# Substitutions in a nanobody against a URI domain endonuclease

The target was a URI domain-containing endonuclease from Aeromonadaceae.

Target sequence: MNSTALEAPWYLYLLRCRDGSFYGGISLDPLRRCHEHNQVPRLASRYVWSRRPATLVWQQPVTDRSTALRLEYRLKRLSRKQKEQLLHAPSEWQQLLLDRNA

Starting nanobody sequence: EVQLVESGGGLVKPGGSLRLSCAASGFTGVFLLTAWFRQAPGKEREFVSKIGLFGGTSYADSVKGRFTISRDNAKNSLYLQMNSLRAEDTAVYYCARVFTAGNKNKVIWGQGTLVTVSS

A model of the two together, with the target as the first chain:
Amino acid sequence: MNSTALEAPWYLYLLRCRDGSFYGGISLDPLRRCHEHNQVPRLASRYVWSRRPATLVWQQPVTDRSTALRLEYRLKRLSRKQKEQLLHAPSEWQQLLLDRNA
Amino acid sequence: EVQLVESGGGLVKPGGSLRLSCAASGFTGVFLLTAWFRQAPGKEREFVSKIGLFGGTSYADSVKGRFTISRDNAKNSLYLQMNSLRAEDTAVYYCARVFTAGNKNKVIWGQGTLVTVSS
């Protein structure tokens, strides 16, 4: 199988920061990205760095980058309650992110 | 069990058209990505076209302007309209779809449909 034609999967992810807040993002490797947020100031978002350590608490493969970017926008607009819902029922991400909330 | 079945292949003259179909069965969720690939004799399988979750499309340079990917979510079907066919389009065409099973993505492939473009 030619992996270049399917592209390596992009992931949506959520971090929980030290203060209990959430940070949403996309990455090809959410665990590596979480490490960067915690350990590498130049690569970290300012939001996560100031609230470190952050823990990777949810991720979802979503295939390509353009899909991931559009879903990231919706993920960032979810309420705290909705982000908590993803943690408790991670397979229900489609209901939360595909209902056109943005 | 999720299965894909391609149809619509055949023999066609250069400049002609064919419409390939890919029907999915045994699946009730959402496909994250659906794509067509092709493999000519003696060559590696190559990307042809894909359509993403939100309907965004992408095409290999060799088929842009001639091929159109589409889907019918109500029928859970994927199509590839192939126009202005050339001899180099001769290949076995494969449907591939990506879906979530639990917390993992899975890729499934069809068995392929042969397209022959010859005078």
């Amino acid at each position: 199988m030619n992996s270049t034609a399917l592209e390596a999967p992009w992931y949506l992810y959520l971090l929980r920061c030290r203060d209990g807040s959430f940070y949403g993002g996309i990455s090809l490797d959410p665990l590596r990205r979480c490490h960067e947020h915690n350990q590498v100031p130049r690569l970290a978002s300012r939001y996560v760095w100031s609230r470190r350590p952050a823990t990777l608490v949810w991720q979802q493969p979503v295939t390509d980058r353009s899909t991931a970017l559009r879903l990231e926008y919706r993920l960032k607009r979810l309420s705290r309650k909705q982000k908590e819902q993803l943690l408790h029922a991670p397979s229900e991400w489609q209901q939360l992110l595909l209902d056109r909330n943005a | 069990e999720v299965q894909l079945v391609e149809s619509g292949g055949g023999l066609v003259k250069p400049g002609g058209s064919l419409r390939l179909s890919c029907a999915a069965s045994g699946f009730t969720g959402v496909f994250l990505l659906t794509a067509w690939f092709r493999q000519a004799p003696g060559k590696e399988r190559e990307f042809v076209s894909k359509i993403g979750l939100f309907g965004g499309t992408s095409y290999a340079d060799s088929v842009k302007g001639r091929f159109t990917i589409s889907r019918d979510n109500a029928k859970n079907s994927l199509y590839l309209q192939m126009n202005s066919l050339r001899a180099e389009d001769t290949a076995v065409y494969y449907c591939a779809r990506v879906f979530t099973a639990g917390n993992k993505n899975k890729v499934i492939w069809g068995q392929g449909t042969l397209v022959t473009v010859s005078s």

All structures and changes in binding were predicted by computer, not measured at the bench.

## 1. Asn103Gly

Replacing Asn103 in the nanobody's CDR3 with glycine increased predicted affinity. Both residues only grazed target Pro61, so the contacts did not explain the gain, although glycine may have let the loop adopt a more favorable backbone shape. This mutant became the template, the design on which further substitutions were made.

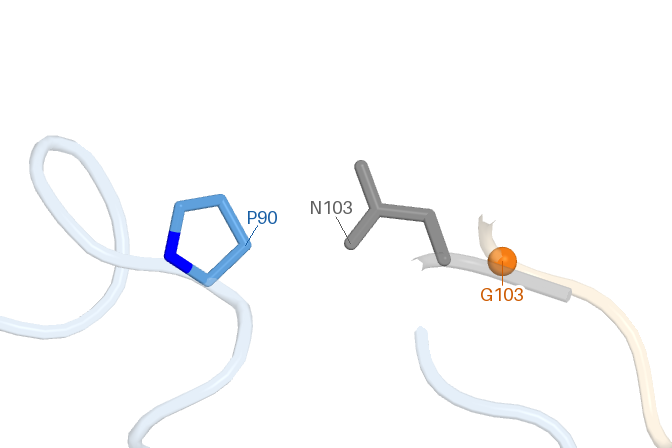
Asn103Gly near target Pro90, with the old side chain in gray, the new residue in orange and the target in blue. Throughout, dashed lines are the polar contacts of just the one model drawn; a bond that most other predictions lack is treated as absent in the text.

## 2. Phe54Gly

The predicted effect of Phe54Gly, in CDR2, was strongly negative. The phenylalanine ring had rested against the target's helical residues Thr67, Arg70, Leu71 and Arg74, and without it the nanobody could not be placed reliably. The ring probably supplied important nonpolar packing, which the long stems of arginines can share with leucine. The template was kept.

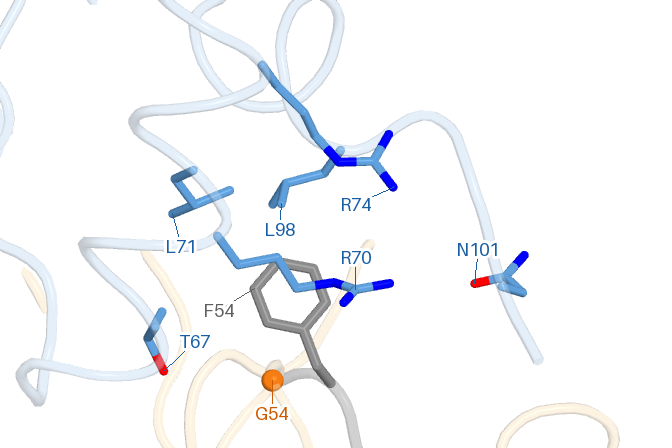
Phe54Gly with target Thr67, Arg70, Leu71, Arg74 and Leu98.

## 3. Asn105Leu

Predicted affinity increased when Asn105 in CDR3 became leucine. Asparagine had lain against target Pro61 alone, whereas leucine extended along the same strand to Val62 and Thr63. A hydrophobic side chain apparently covered this stretch better than a polar amide, and Leu105 was carried forward.

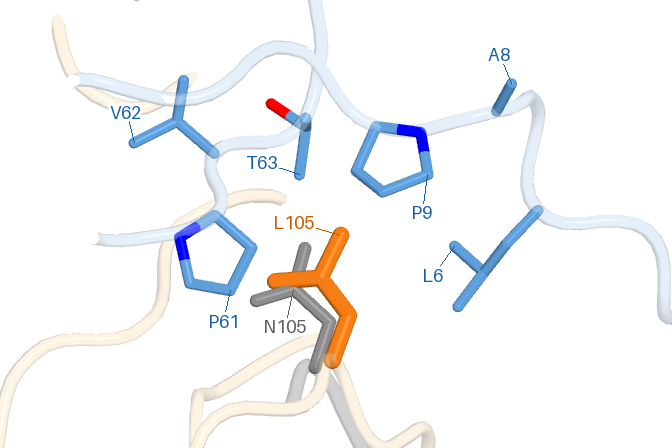
Asn105Leu beside target Pro61, Val62 and Thr63.

## 4. Phe54Asn

Asparagine at nanobody position 54 caused a large decrease in predicted affinity. In the template, Phe54 met target Thr67, Arg70, Leu71, Arg74 and Leu98, but the mutant gave no dependable model of the complex. Like glycine, a small polar amide seemed unable to stand in for the broad aromatic surface, so Phe54 stayed.

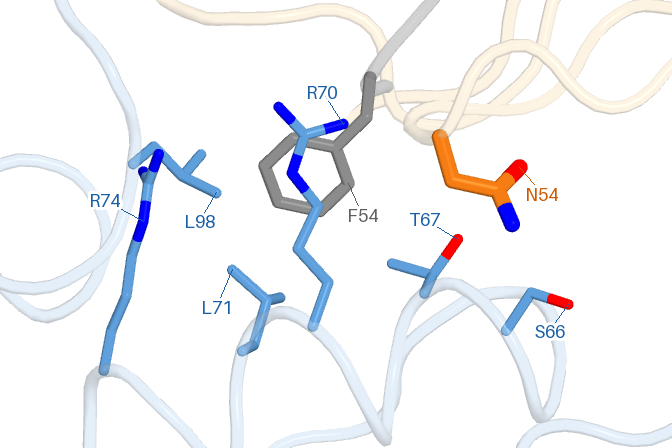
Phe54Asn among target Thr67, Arg70, Leu71, Arg74 and Leu98.

## 5. Val107Thr

The CDR3 substitution Val107Thr left predicted affinity essentially unchanged. Valine had packed against target Leu6, which the similarly shaped but more polar threonine hardly reached. Elsewhere, the backbone of nanobody Val30 gained a hydrogen bond to target Gln94, and nanobody Arg45 met target Met1. Either these changes balanced or the valine contact mattered little. The substitution was not adopted.

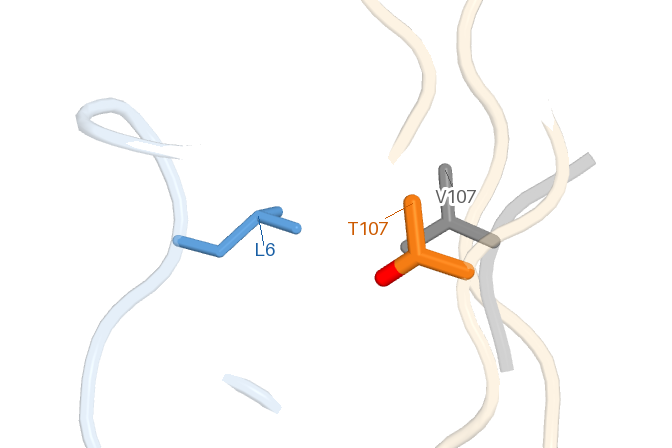
Val107Thr next to target Leu6.

## 6. Gly52Asn

Gly52Asn, in CDR2, had a positive predicted effect. Glycine had made no lasting contact with the target, while asparagine formed hydrogen bonds to target Asp64 and Ser66, where a loop led into a helix. An amide can both donate and accept hydrogen bonds, which plausibly suited this polar patch. The gain came even though nanobody Phe54 lost touch with target Leu98 and nanobody Thr100 lost its bond to target Gln60. This mutant became the template.

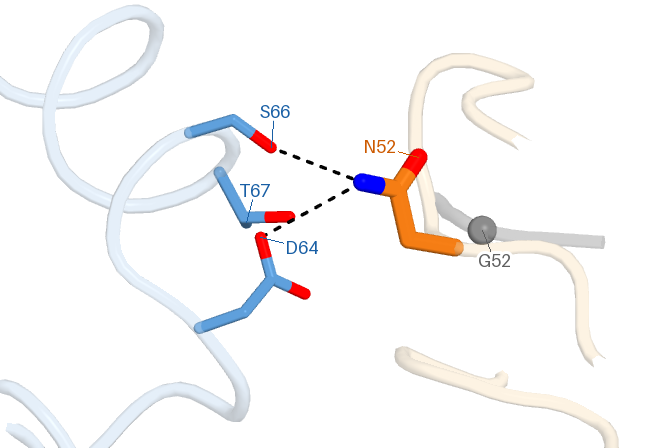
Gly52Asn with target Asp64, Ser66 and Thr67.

## 7. Leu105Arg

Predicted affinity decreased sharply with arginine in place of nanobody Leu105. Leucine had spanned target Pro61, Val62 and Thr63; arginine kept only Pro61 of these and met target Pro9 instead. A long, charged side chain was probably a poor match for the strand surface that leucine had covered. The template retained leucine.

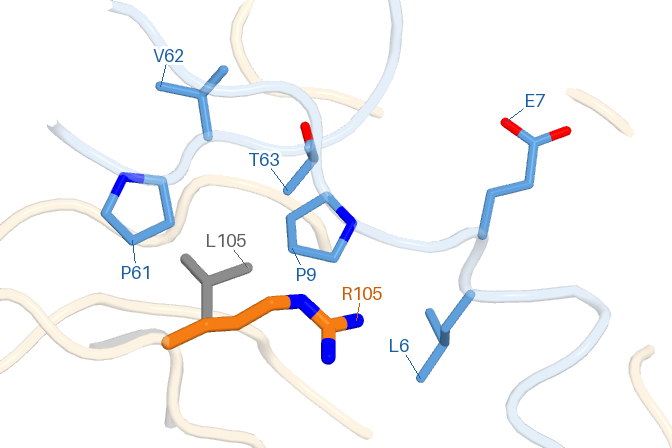
Leu105Arg with target Pro9, Pro61, Val62 and Thr63.

## 8. Thr100Ser

The predicted effect of Thr100Ser, in CDR3, was neutral. Threonine had formed a hydrogen bond with target Gln94 in this template, and serine formed one with target Gln60. Removing the methyl group preserved the hydroxyl, which seemingly traded one glutamine partner for another of similar worth. The template was unchanged.

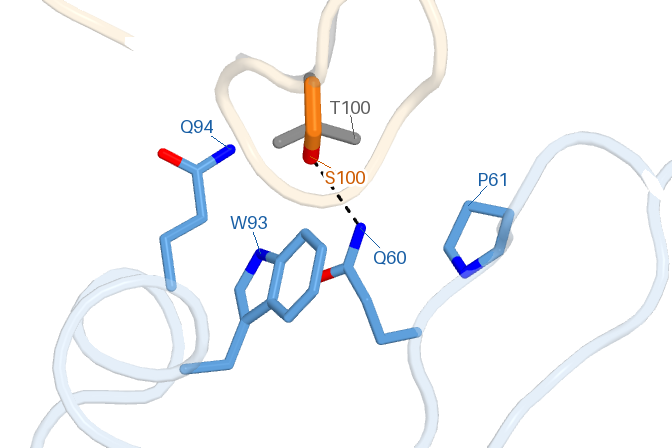
Thr100Ser near target Gln60, Trp93 and Gln94.

## 9. Thr34Ser, Thr100Ser and Gly103Pro

Combining Thr34Ser in CDR1 with Thr100Ser and Gly103Pro in CDR3 increased predicted affinity. In place of threonine's bond to target Gln94, Ser100 hydrogen-bonded to target Gln60 and Trp93 and also lay against the tryptophan. Nanobody position 34 had no consistent contact before or after, and Pro103 merely brushed target Gln60 and Pro61.

Other contacts shifted too. Nanobody Leu32 gained target Val62, and nanobody Leu33 and Phe37 gained target Leu6, while nanobody Asn52, Leu53 and Leu105 lost target Ser66, Leu98 and Val62, respectively. Proline may have stiffened CDR3 in a useful shape, but no single substitution could be credited, and Thr100Ser alone had been neutral. All three entered the template.

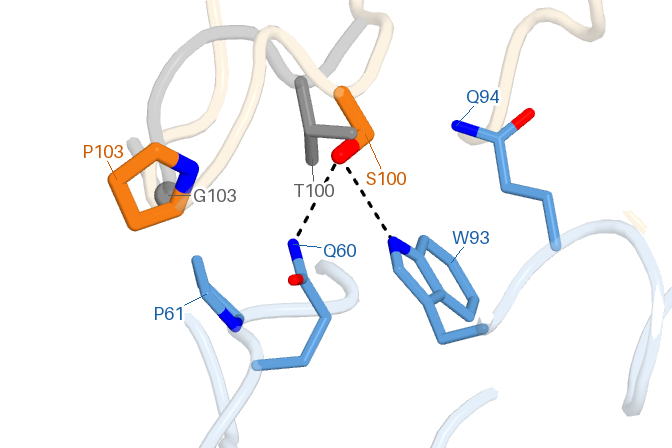
Thr100Ser and Gly103Pro with target Gln60, Pro61, Trp93 and Gln94.

## 10. Leu105Ile

Exchanging nanobody Leu105 for its isomer isoleucine decreased predicted affinity. The side chain kept target Pro61 but gave up target Thr63 for Pro9, and nanobody Leu32 and Leu33 lost target Val62 and Leu6, respectively. Isoleucine branches closer to the backbone than leucine, so shape appeared to matter here as well as hydrophobicity. The mutant was set aside.

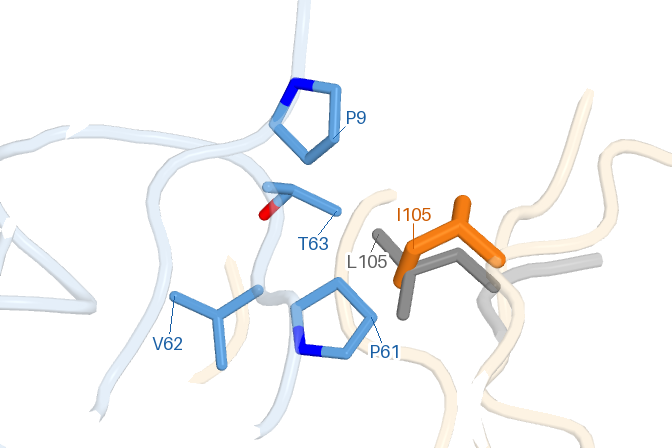
Leu105Ile beside target Pro9, Pro61, Val62 and Thr63.

## 11. Leu105Ala

Leu105Ala had a negative predicted effect. Alanine contacted target Pro9 and Pro61 but not Thr63, and the nanobody shifted on the target. Its Ser100 parted from target Trp93, and its Gly102 backbone lost a hydrogen bond to target Gln60. Leucine's reach to Thr63 may therefore have helped to seat the whole CDR3 loop, and the template kept it.

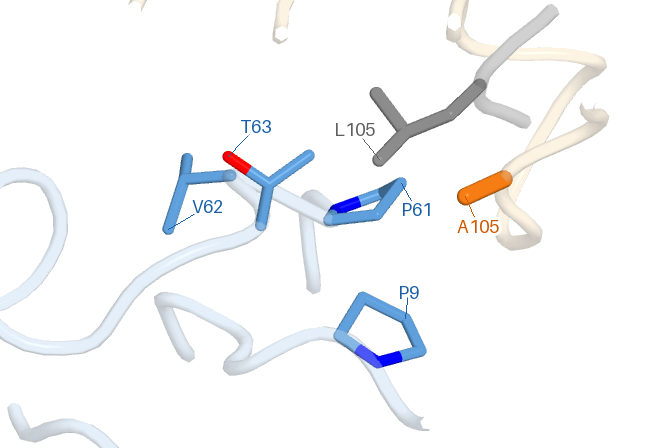
Leu105Ala with target Pro9, Pro61, Val62 and Thr63.

## 12. Leu53Ser

With serine replacing Leu53 in CDR2, predicted affinity decreased. Leucine had leaned on target Thr67, whereas serine made only glancing contact with target Thr67 and Leu98. The neighboring nanobody Asn52 regained its bond to target Ser66 but no longer packed against target Asp64. Serine was probably too small and polar to fill the space beside the helix, and it was not carried forward.

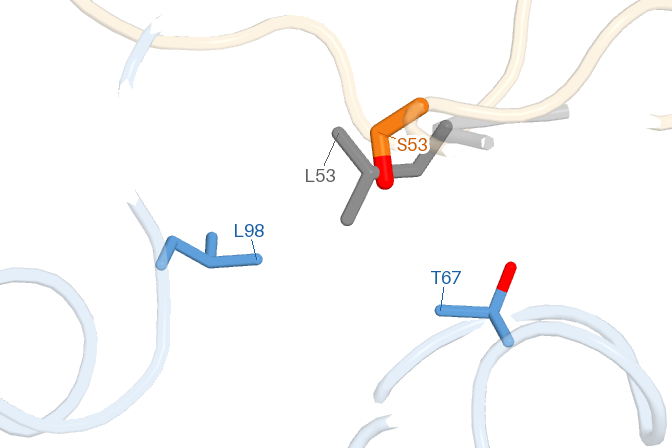
Leu53Ser near target Thr67 and Leu98.

## 13. Leu53Val, Ser100Tyr and Leu105Met

Together, Leu53Val, Ser100Tyr and Leu105Met decreased predicted affinity. Nanobody position 53 switched from target Thr67 to Leu98. Tyr100 spread over target Gln60, Ser91, Trp93 and Gln94 but lacked serine's hydrogen bonds, and Met105 held target Pro61 without Thr63. Any of these changes could have been responsible, and the wider coverage by tyrosine did not secure a net gain. None was adopted.

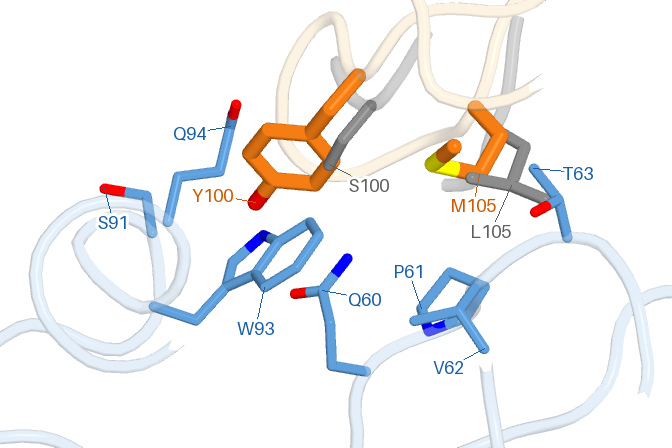
Ser100Tyr and Leu105Met with target Gln60, Pro61, Thr63, Ser91, Trp93 and Gln94.

## 14. Leu32Val

The predicted effect of shortening Leu32 in CDR1 to valine was negative. Leucine had bridged the target's strand residues Val62 and Thr63 and its helical Trp93. Valine kept the last two but missed Val62, and the bond from nanobody Gly102 to target Gln60 also disappeared. Leucine's extra length likely filled this junction better, and it remained in the template.

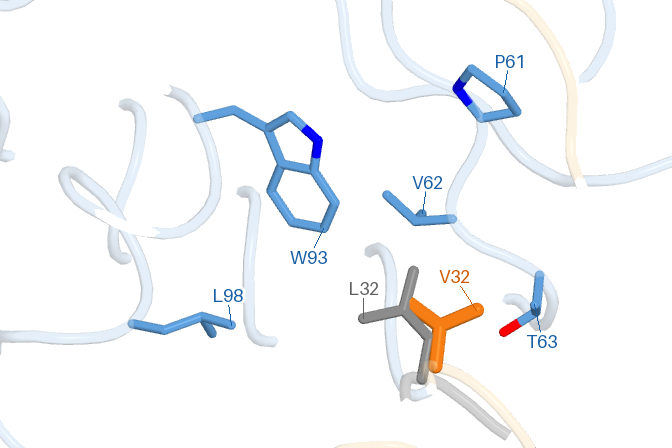
Leu32Val among target Val62, Thr63 and Trp93.

## 15. Lys104Ile

Predicted affinity stayed about the same after Lys104Ile in CDR3. Lysine and isoleucine each only skimmed target Pro61. Such indifference to losing a charge suggested that this side chain contributed little to the interface, and the template kept lysine.

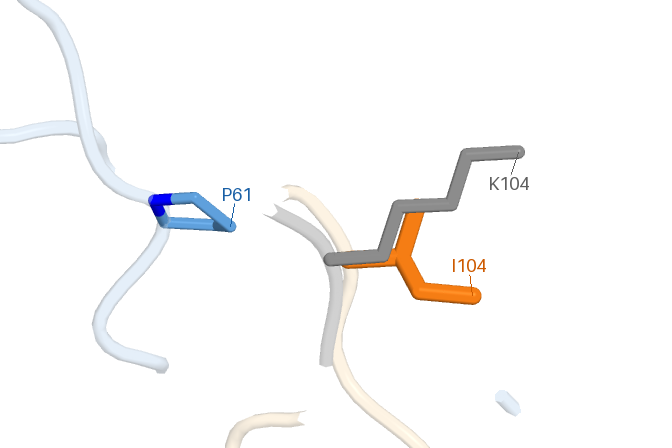
Lys104Ile next to target Pro61.

## 16. Leu32Arg, Phe54Val and Leu105Val

The mutant carrying Leu32Arg, Phe54Val and Leu105Val showed a large decrease in predicted affinity. No trustworthy binding arrangement emerged, so its contacts could not be assessed. In the template, nanobody Leu32 had packed against target Val62, Thr63 and Trp93, Phe54 against the target helix, and Leu105 against target Pro61 and Thr63. Adding a charge at one site and shrinking the other two probably disrupted this packing, though the effects could not be separated. The template stood.

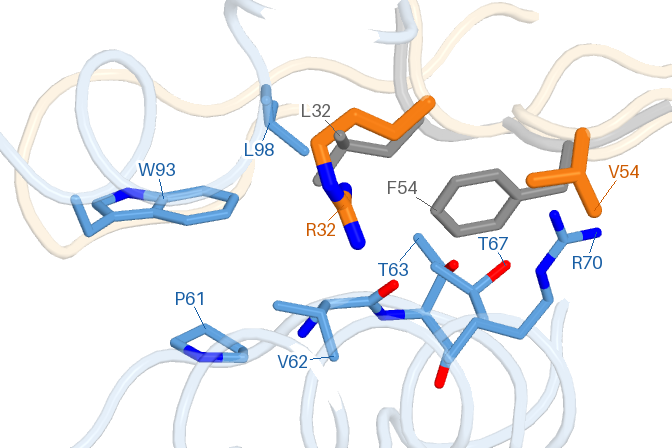
Leu32Arg and Phe54Val, overlaid on the template's pose, with target Val62, Thr63, Thr67, Arg70 and Trp93.

## The resulting design

The best design was mutant 9, which differed from the starting nanobody by Thr34Ser, Gly52Asn, Thr100Ser, Asn103Pro and Asn105Leu. Its predicted affinity was far higher than at the start, and its interface was modelled with confidence.

Final sequence: EVQLVESGGGLVKPGGSLRLSCAASGFTGVFLLSAWFRQAPGKEREFVSKINLFGGTSYADSVKGRFTISRDNAKNSLYLQMNSLRAEDTAVYYCARVFSAGPKLKVIWGQGTLVTVSS

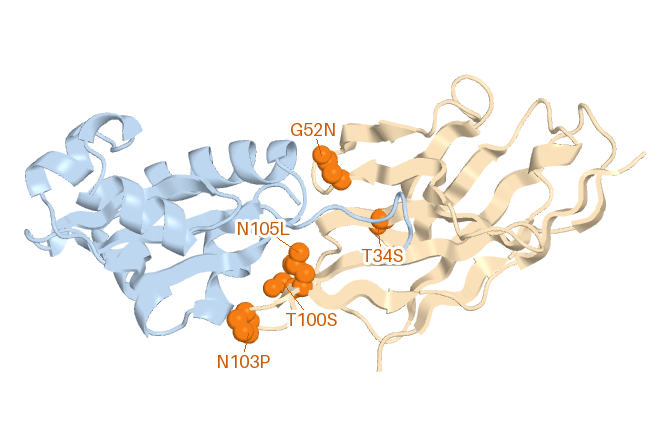
The final complex, with the target in pale blue, the nanobody in pale orange and side chains that differ from the start as orange spheres.

## What the predictions favored

The predictions favored a binder with well-fitted hydrophobic side chains in all three CDRs. On the target helix, nanobody Phe54 covered Thr67, Arg70, Leu71 and Arg74, supported by nanobody Leu53 at Thr67. On the target strand, nanobody Leu105 reached both Pro61 and Thr63, while nanobody Leu32 linked Val62 and Thr63 to target Trp93.

Around this core, compact polar residues were favored: asparagine at nanobody position 52 for target Asp64, and a small hydroxyl side chain at position 100 near target Gln60 and Trp93. Glycine or proline served at nanobody position 103, perhaps through loop shape, although proline was tested only in combination. The substitutions tried at nanobody positions 104 and 107 made little difference.

The changes to avoid, on these predictions, were smaller side chains at nanobody positions 32 and 53 and departures from leucine at 105, even to isoleucine. The most damaging single substitutions put arginine at 105 or removed the aromatic ring at 54.